Biochemist: The target is ribose-phosphate pyrophosphokinase from Alphaproteobacteria, possibly just one domain of it: MTFDIERIETLLRAAAGRRRAMSYSELLEAMDMRFTRPRMRALCVVLDEVDKRAEAAGQPALASLVVRELDRLPGQGWWTSRHDYVGPWEGPVAGAYLRSVQRVAFDYWKTSEDPEPAL

The starting binder is a miniprotein of 70 residues: PSSPEEMEGLFEFLEVLEKFGSPELSAVYDAFKARLQELIEAGVDLNDEANRRQVLALYDRYFDNNKFNP

Co-folded model of the target and the binder:
Amino acid sequence: MTFDIERIETLLRAAAGRRRAMSYSELLEAMDMRFTRPRMRALCVVLDEVDKRAEAAGQPALASLVVRELDRLPGQGWWTSRHDYVGPWEGPVAGAYLRSVQRVAFDYWKTSEDPEPAL
Amino acid sequence: PSSPEEMEGLFEFLEVLEKFGSPELSAVYDAFKARLQELIEAGVDLNDEANRRQVLALYDRYFDNNKFNP
């Protein structure tokens, strides 16, 4: 079992509690995997399932907490899944939308000592 | 990463699709699997570097859309 969905959920809930997103590479490295494109694509498939499980549990989606290293925005697959969003996938409008989605998860998994919000 | 490492990632990805794939991903997976089987039956040996690169390029073409790209 190379991609452990329960471990991914645990890592992302902890990231939500710290109010800081993880990069795709950071998440793979936490699972002792070196980055390859197929592994990153595999991660995107698992993240869709993570969000389905969160919805079934009445919890906020977590896929918005996984972002690209360079611009801290999620990949194109995430944007195509946002059926309620019409707008660019880069820039300040995209960033503001992303932060609004992330805030729901951050507030839900909030620890008693919140860190500064991550950009 | 090296092409053997990318091939390892490719097979890991196929396992993830088998377990978690959506209907649209399953259709792409089935098409890619059929094409890969044709190559294997034609004698394409994945221990050969050029053949691994050919399979990785084919994989990229089948799965190169917005749903799979970060």

Where do they meet?

Structural biologist: Every structure and binding effect here is a computer prediction, not a measurement. The site centers on a helical stretch of the target, where P38, A42, V45 and V46 offer nonpolar surface beside the positively charged R37, R39 and R41. The binder's first helix lays F13, V16, L17 and F20 along that surface, its third helix meets target R41, and its C-terminal loop reaches target Y24, M40, Q76 and G77. Each design is compared with the parent sequence, meaning the best one so far.

Biochemist: What does P4A+N66P do?

Structural biologist: It ranks better and becomes the parent sequence. Binder position 4, in the first helix, has no lasting contact either way. In the loop, P66 gives up the asparagine's packing against target Q76, T80 and W89 but keeps the backbone hydrogen bond to G77. Proline may stiffen the loop, and alanine may suit the helix, but their effects can't be separated.

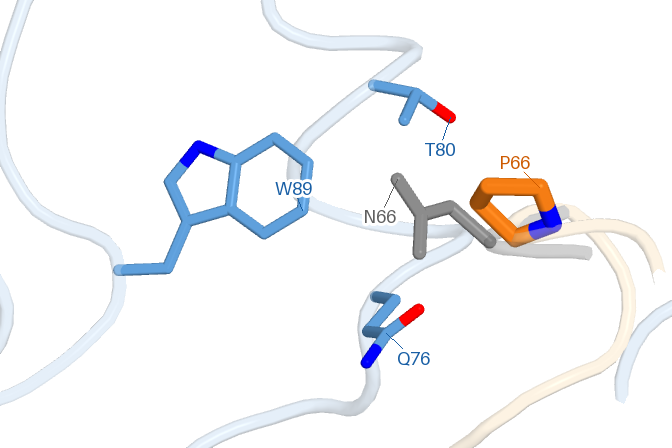
N66P near target Q76, T80 and W89, with the old side chain gray, the new one orange and target residues blue. In every panel, a dashed line is a polar contact in that particular model; some don't hold up in repeat predictions, and the text doesn't count them.

Biochemist: How about E5W?

Structural biologist: That is a predicted loss, so E5 stays. This first-helix glutamate both rests against target R34 and forms a salt bridge with it. Tryptophan keeps the packing but cannot pair with the charge, which probably explains the cost. Binder P1 also loses touch with target T36.

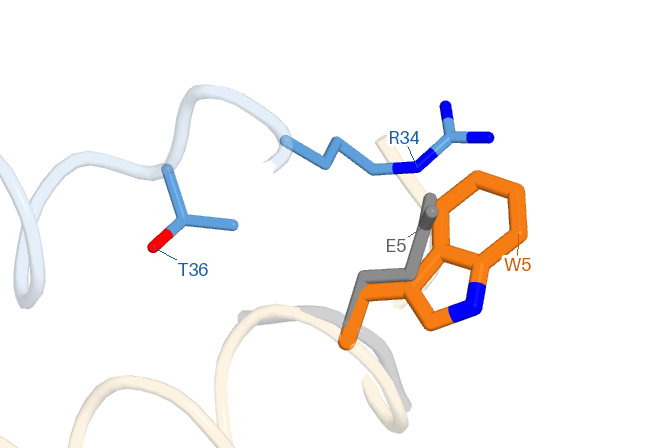
E5W beside target R34 and T36.

Biochemist: And L10A+D60I?

Structural biologist: It ranks far worse and is set aside. In the first helix, A10 hardly reaches target P38, which leucine covers. In the third, I60 forfeits the salt bridge to target R41, and binder Y59 loses its packing and hydrogen bond there too. A new salt bridge from binder K67 to target D48 doesn't compensate. The disruption around R41 is a plausible cause, though either change could contribute.

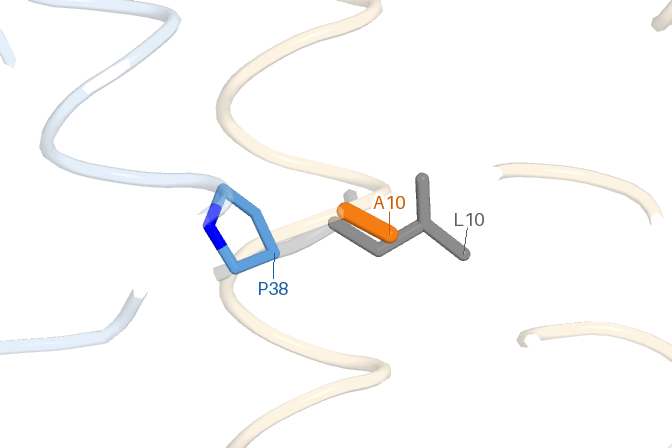
L10A beside target P38.

Biochemist: What happens with E12S+F68D?

Structural biologist: The design underperforms in silico, and neither change is kept. In the first helix, S12 loses the salt bridge to target R39 and only grazes F3. In the loop, D68 makes no stable contact, whereas phenylalanine lies against target R41 and V45. The loop's backbone hydrogen bonds to target Q76 and G77 also disappear, suggesting that the ring helps seat it.

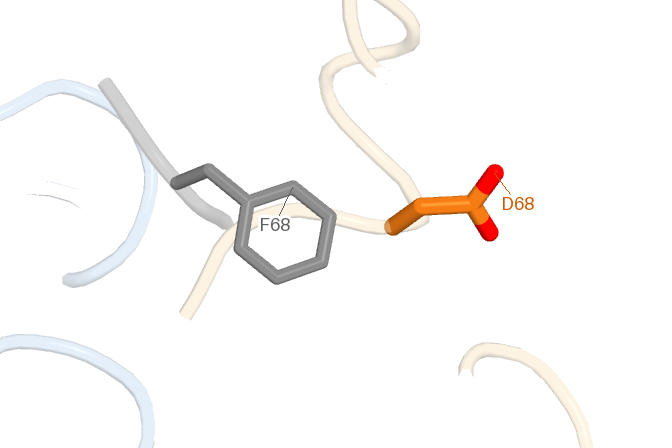
F68D, with the old binder overlaid on the new pose and no target residue near enough to draw.

Biochemist: Where does E15Y+F63E+F68M land?

Structural biologist: About level with the parent sequence, which stays. Binder Y15 settles against target T2, and E63, in the third helix, contacts target R37 and forms a salt bridge with R41; the old residues only brush the target. However, M68 loses most of the ring's packing, and binder Y59 and L17 let go of target R41 and V45, respectively. The gains and losses may cancel.

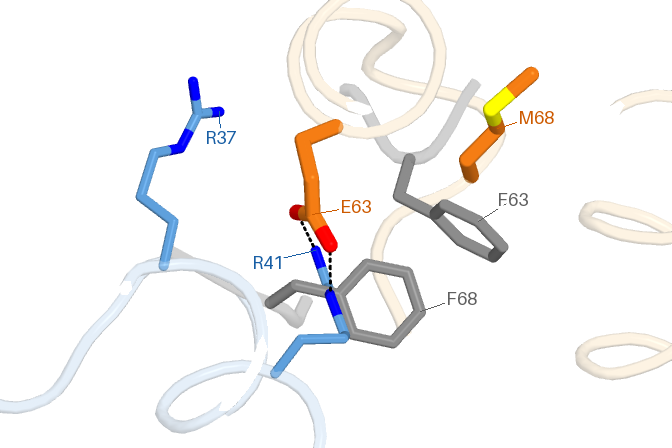
F63E+F68M near target R37 and R41, with the old binder overlaid on the new pose.

Biochemist: What about S26K+E41G?

Structural biologist: It is computed to be favorable, and both changes carry forward. These positions lie in the binder's second helix and have no persistent contact with the target before or after, so the interface doesn't explain the result.

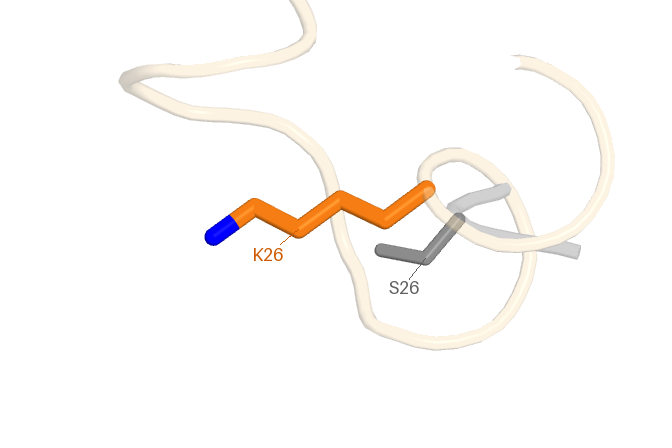
S26K, with no target residue near enough to draw.

Biochemist: How does L17Y fare?

Structural biologist: It outperforms the parent sequence in silico and replaces it. Leucine at this first-helix position sits against target V45, while tyrosine only skims it, and binder Y59 loses its hydrogen bond to target R41. The gain belongs to this one change, but the contacts offer no reason for it.

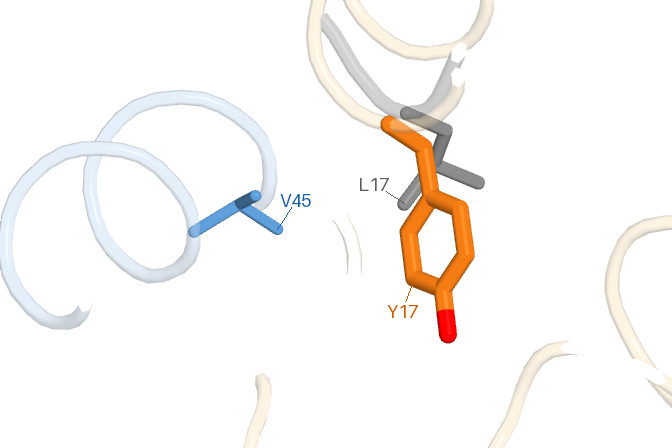
L17Y beside target V45.

Biochemist: And E6Q+D60W?

Structural biologist: A large predicted loss, so the parent sequence stands. Binder Q6, in the first helix, loosens the contact with target T36. W60 spreads over target R37, P38 and R41, but sacrifices the aspartate's salt bridges to both arginines, while binder F68 leaves target V45. Added bulk seems a poor substitute for complementary charge, although E6Q may share the blame.

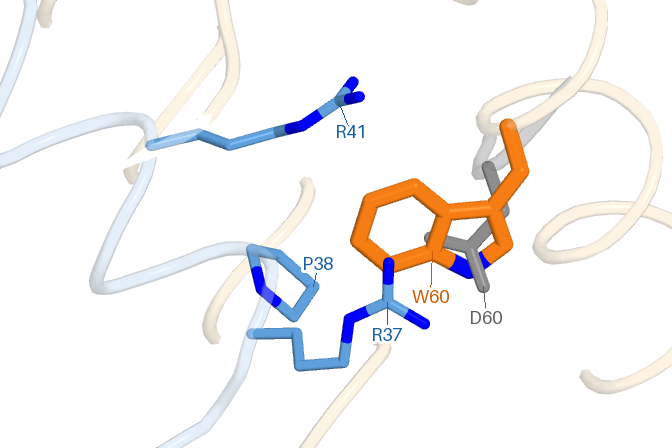
D60W among target R37, P38 and R41.

Biochemist: What comes of E12Q+K19W?

Structural biologist: The ranking is essentially unchanged, and the pair isn't adopted. Binder Q12 trades the salt bridge to target R39 for a hydrogen bond and shifts its packing from T2 to F3. Farther along the helix, W19 loses the lysine's contact with target M1, while binder E15 gains a hydrogen bond to target T2. These exchanges appear to balance.

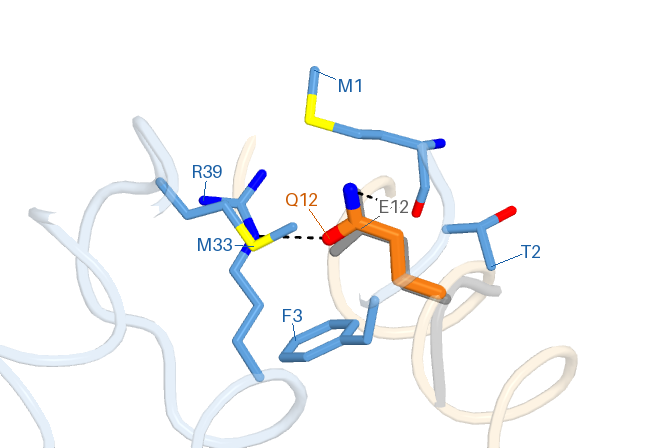
E12Q with target M1, T2, F3, M33 and R39.

Biochemist: How about G9A+F20L+P70L?

Structural biologist: That is a predicted gain, and all three enter the parent sequence. In the first helix, the methyl group of A9 nestles against target T36, P38 and R39, which glycine scarcely meets. L20 keeps target E49 and exchanges I5 for M1 and V46. At the binder's tip, L70 retains target Y24 and M40 and adds packing and a backbone hydrogen bond to target R68. Some contacts go, including the salt bridge from binder E8 to target R39. A closer nonpolar fit may outweigh that, but no single change can take the credit.

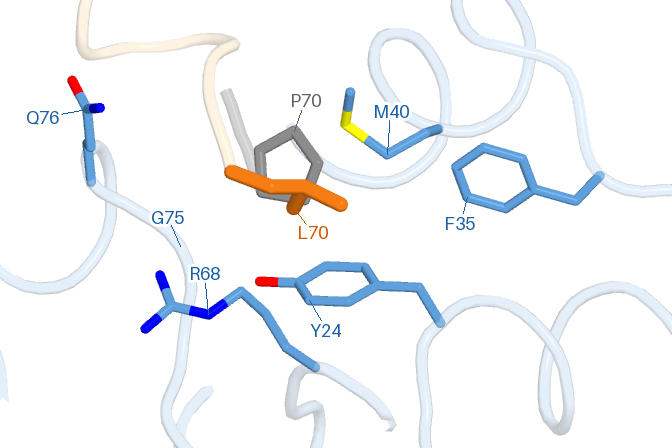
P70L with target Y24, F35, M40, R68, G75 and Q76.

Biochemist: What does A9I+D60V do?

Structural biologist: It is computed to be strongly unfavorable and is dropped. The binder can't be placed reliably, so there are no new contacts to interpret. Isoleucine may crowd target T36, P38 and R39 where alanine fits, and valine cannot reproduce the salt bridges from binder D60 to target R37 and R41. Both side chains also branch near the backbone, which helices tend to disfavor.

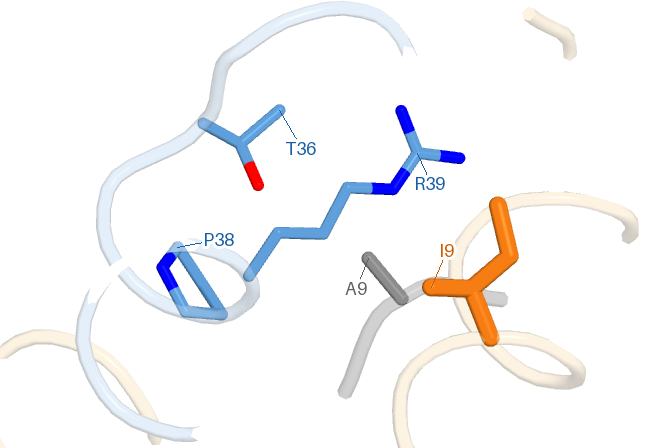
A9I with target T36, P38 and R39.

Biochemist: And K67Q+L70A, in the loop?

Structural biologist: This design ranks worse and isn't kept. Binder Q67 loses the salt bridge to target D48 and only brushes C44, G77 and T80. A70 still meets target Y24 and M40 but no longer engages R68. Binder N69 gains a hydrogen bond to target Q76, apparently too little to offset the missing charge, the shorter side chain, or both.

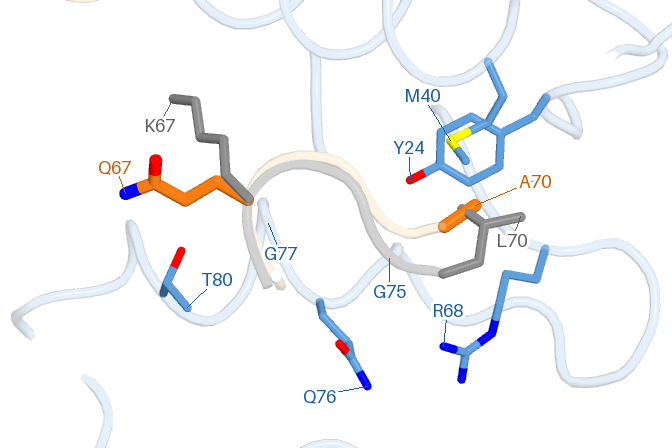
K67Q+L70A with target Y24, M40, R68, G75, Q76, G77 and T80.

Biochemist: What about E12Q alone?

Structural biologist: It is neutral in silico, so E12 remains. Glutamine keeps the contact with target T2 and hydrogen-bonds to R39 in place of the salt bridge, while binder E15 again gains a hydrogen bond to target T2. A polar partner for that arginine seems sufficient at this position, even without a charge.

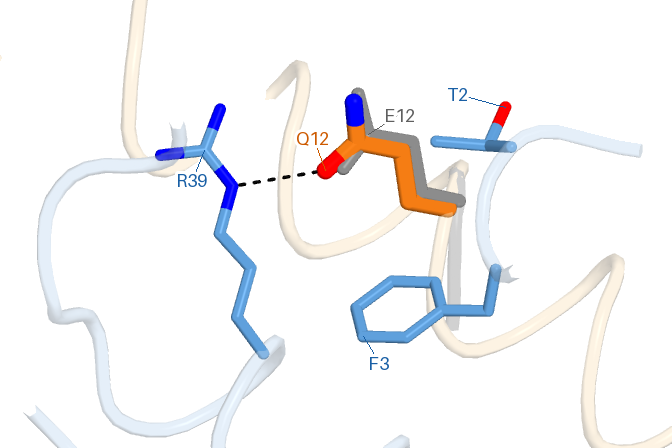
E12Q beside target T2, F3 and R39.

Biochemist: How does F68E+L70Y fare?

Structural biologist: It underperforms badly in silico, leaving the parent sequence in place. Binder E68 abandons target R41 and V45 for a glancing contact with R37. Y70 loses the leucine's hold on target Y24, M40 and R68, and binder E12 loses its salt bridge to target R39. Glutamate probably suits the nonpolar valine poorly, and tyrosine may be too large for the leucine's space.

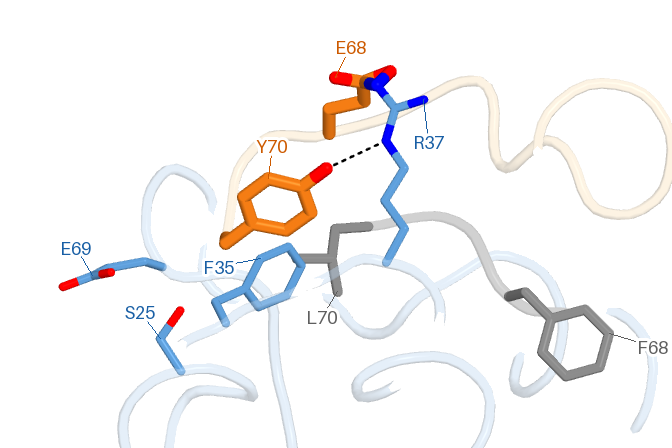
F68E+L70Y near target S25, F35, R37 and E69, with the old binder overlaid on the new pose.

Biochemist: What happens with L10F?

Structural biologist: The predicted loss is large, and L10 stays. Leucine only lightly touches target P38 in the parent sequence, yet with phenylalanine no dependable binding arrangement emerges. Perhaps the rigid ring crowds the interface or disturbs the packing of the binder's own helices; the contacts can't settle it.

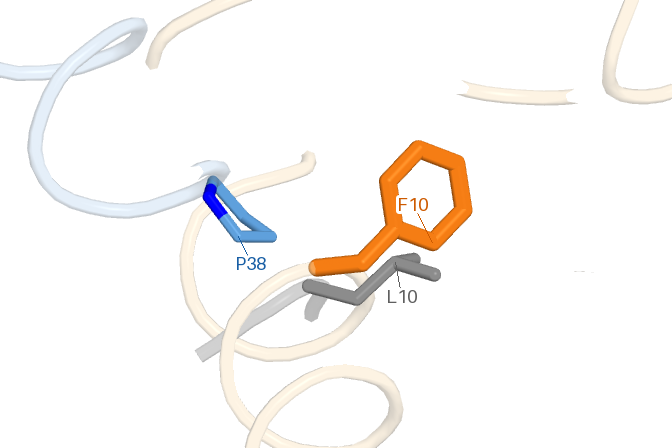
L10F beside target P38.

Biochemist: And K67L+L70A?

Structural biologist: It is computed to be unfavorable and is not carried forward. Binder L67 gives up the salt bridge to target D48 and merely skims G77 and T80, while A70 again loses target R68. Binder N69 gains a backbone hydrogen bond to target G77 but stops resting against Q76. Both the polar and nonpolar replacements for K67 come with L70A, so the lysine's own contribution remains uncertain.

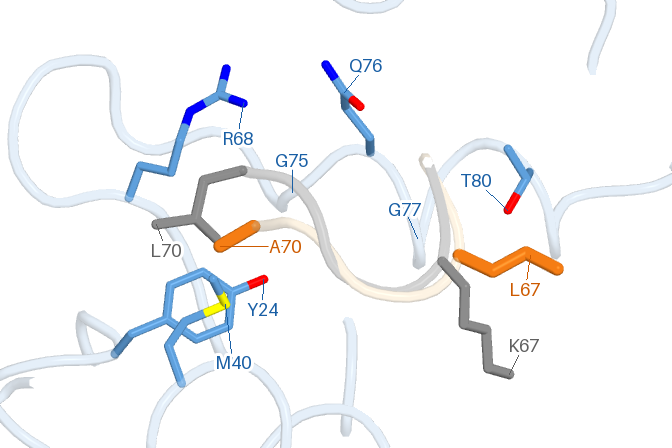
K67L+L70A with target Y24, M40, R68, G75, Q76, G77 and T80.

Biochemist: Which design ranks best overall?

Structural biologist: The one carrying P4A+G9A+L17Y+F20L+S26K+E41G+N66P+P70L. It ranks far better than the start, and its interface is predicted with confidence. Its sequence is: PSSAEEMEALFEFLEVYEKLGSPELKAVYDAFKARLQELIGAGVDLNDEANRRQVLALYDRYFDNPKFNL

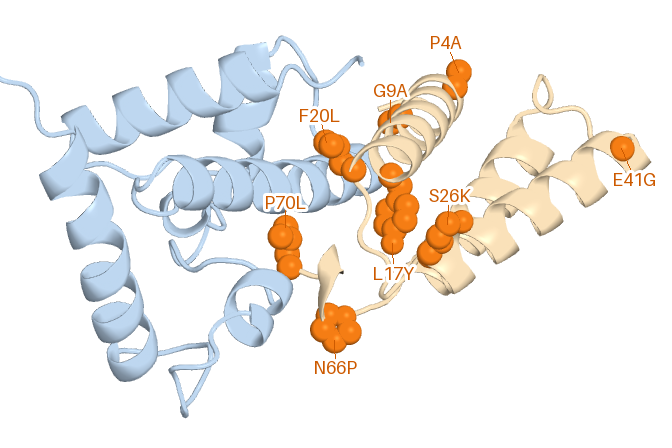
The whole final complex, with the target pale blue, the binder pale orange and side chains that differ from the start as orange spheres.

Biochemist: So what does this target want from a binder?

Structural biologist: The predictions favor a first helix with a closely fitting nonpolar face: small A9 against target T36, P38 and R39, then F13, V16 and L20 along target A42, V45 and V46. Binder F13 and V16 are never varied, so their case rests on modelled contacts. At the edge, the favored partners are an acidic E5 for target R34, and glutamate or glutamine at position 12 for target R39. Tyrosine outranks leucine at binder position 17, for unclear reasons.

In the third helix, the predictions favor an acidic D60 facing target R37 and R41, with aromatic Y59 alongside. Every design replacing D60 ranks far worse, though each carries a second change. In the loop, they favor backbone hydrogen bonds to target Q76 and G77, a positive K67 for target D48, aromatic F68 against target R41 and V45, and aliphatic L70 among target Y24, M40 and R68.

The clearest binder residues to avoid are tryptophan at 5 and phenylalanine at 10. With less certainty, because the changes come in pairs, the predictions also disfavor hydrophobic residues at 60, acids at 68, isoleucine at 9, and alanine or tyrosine at 70.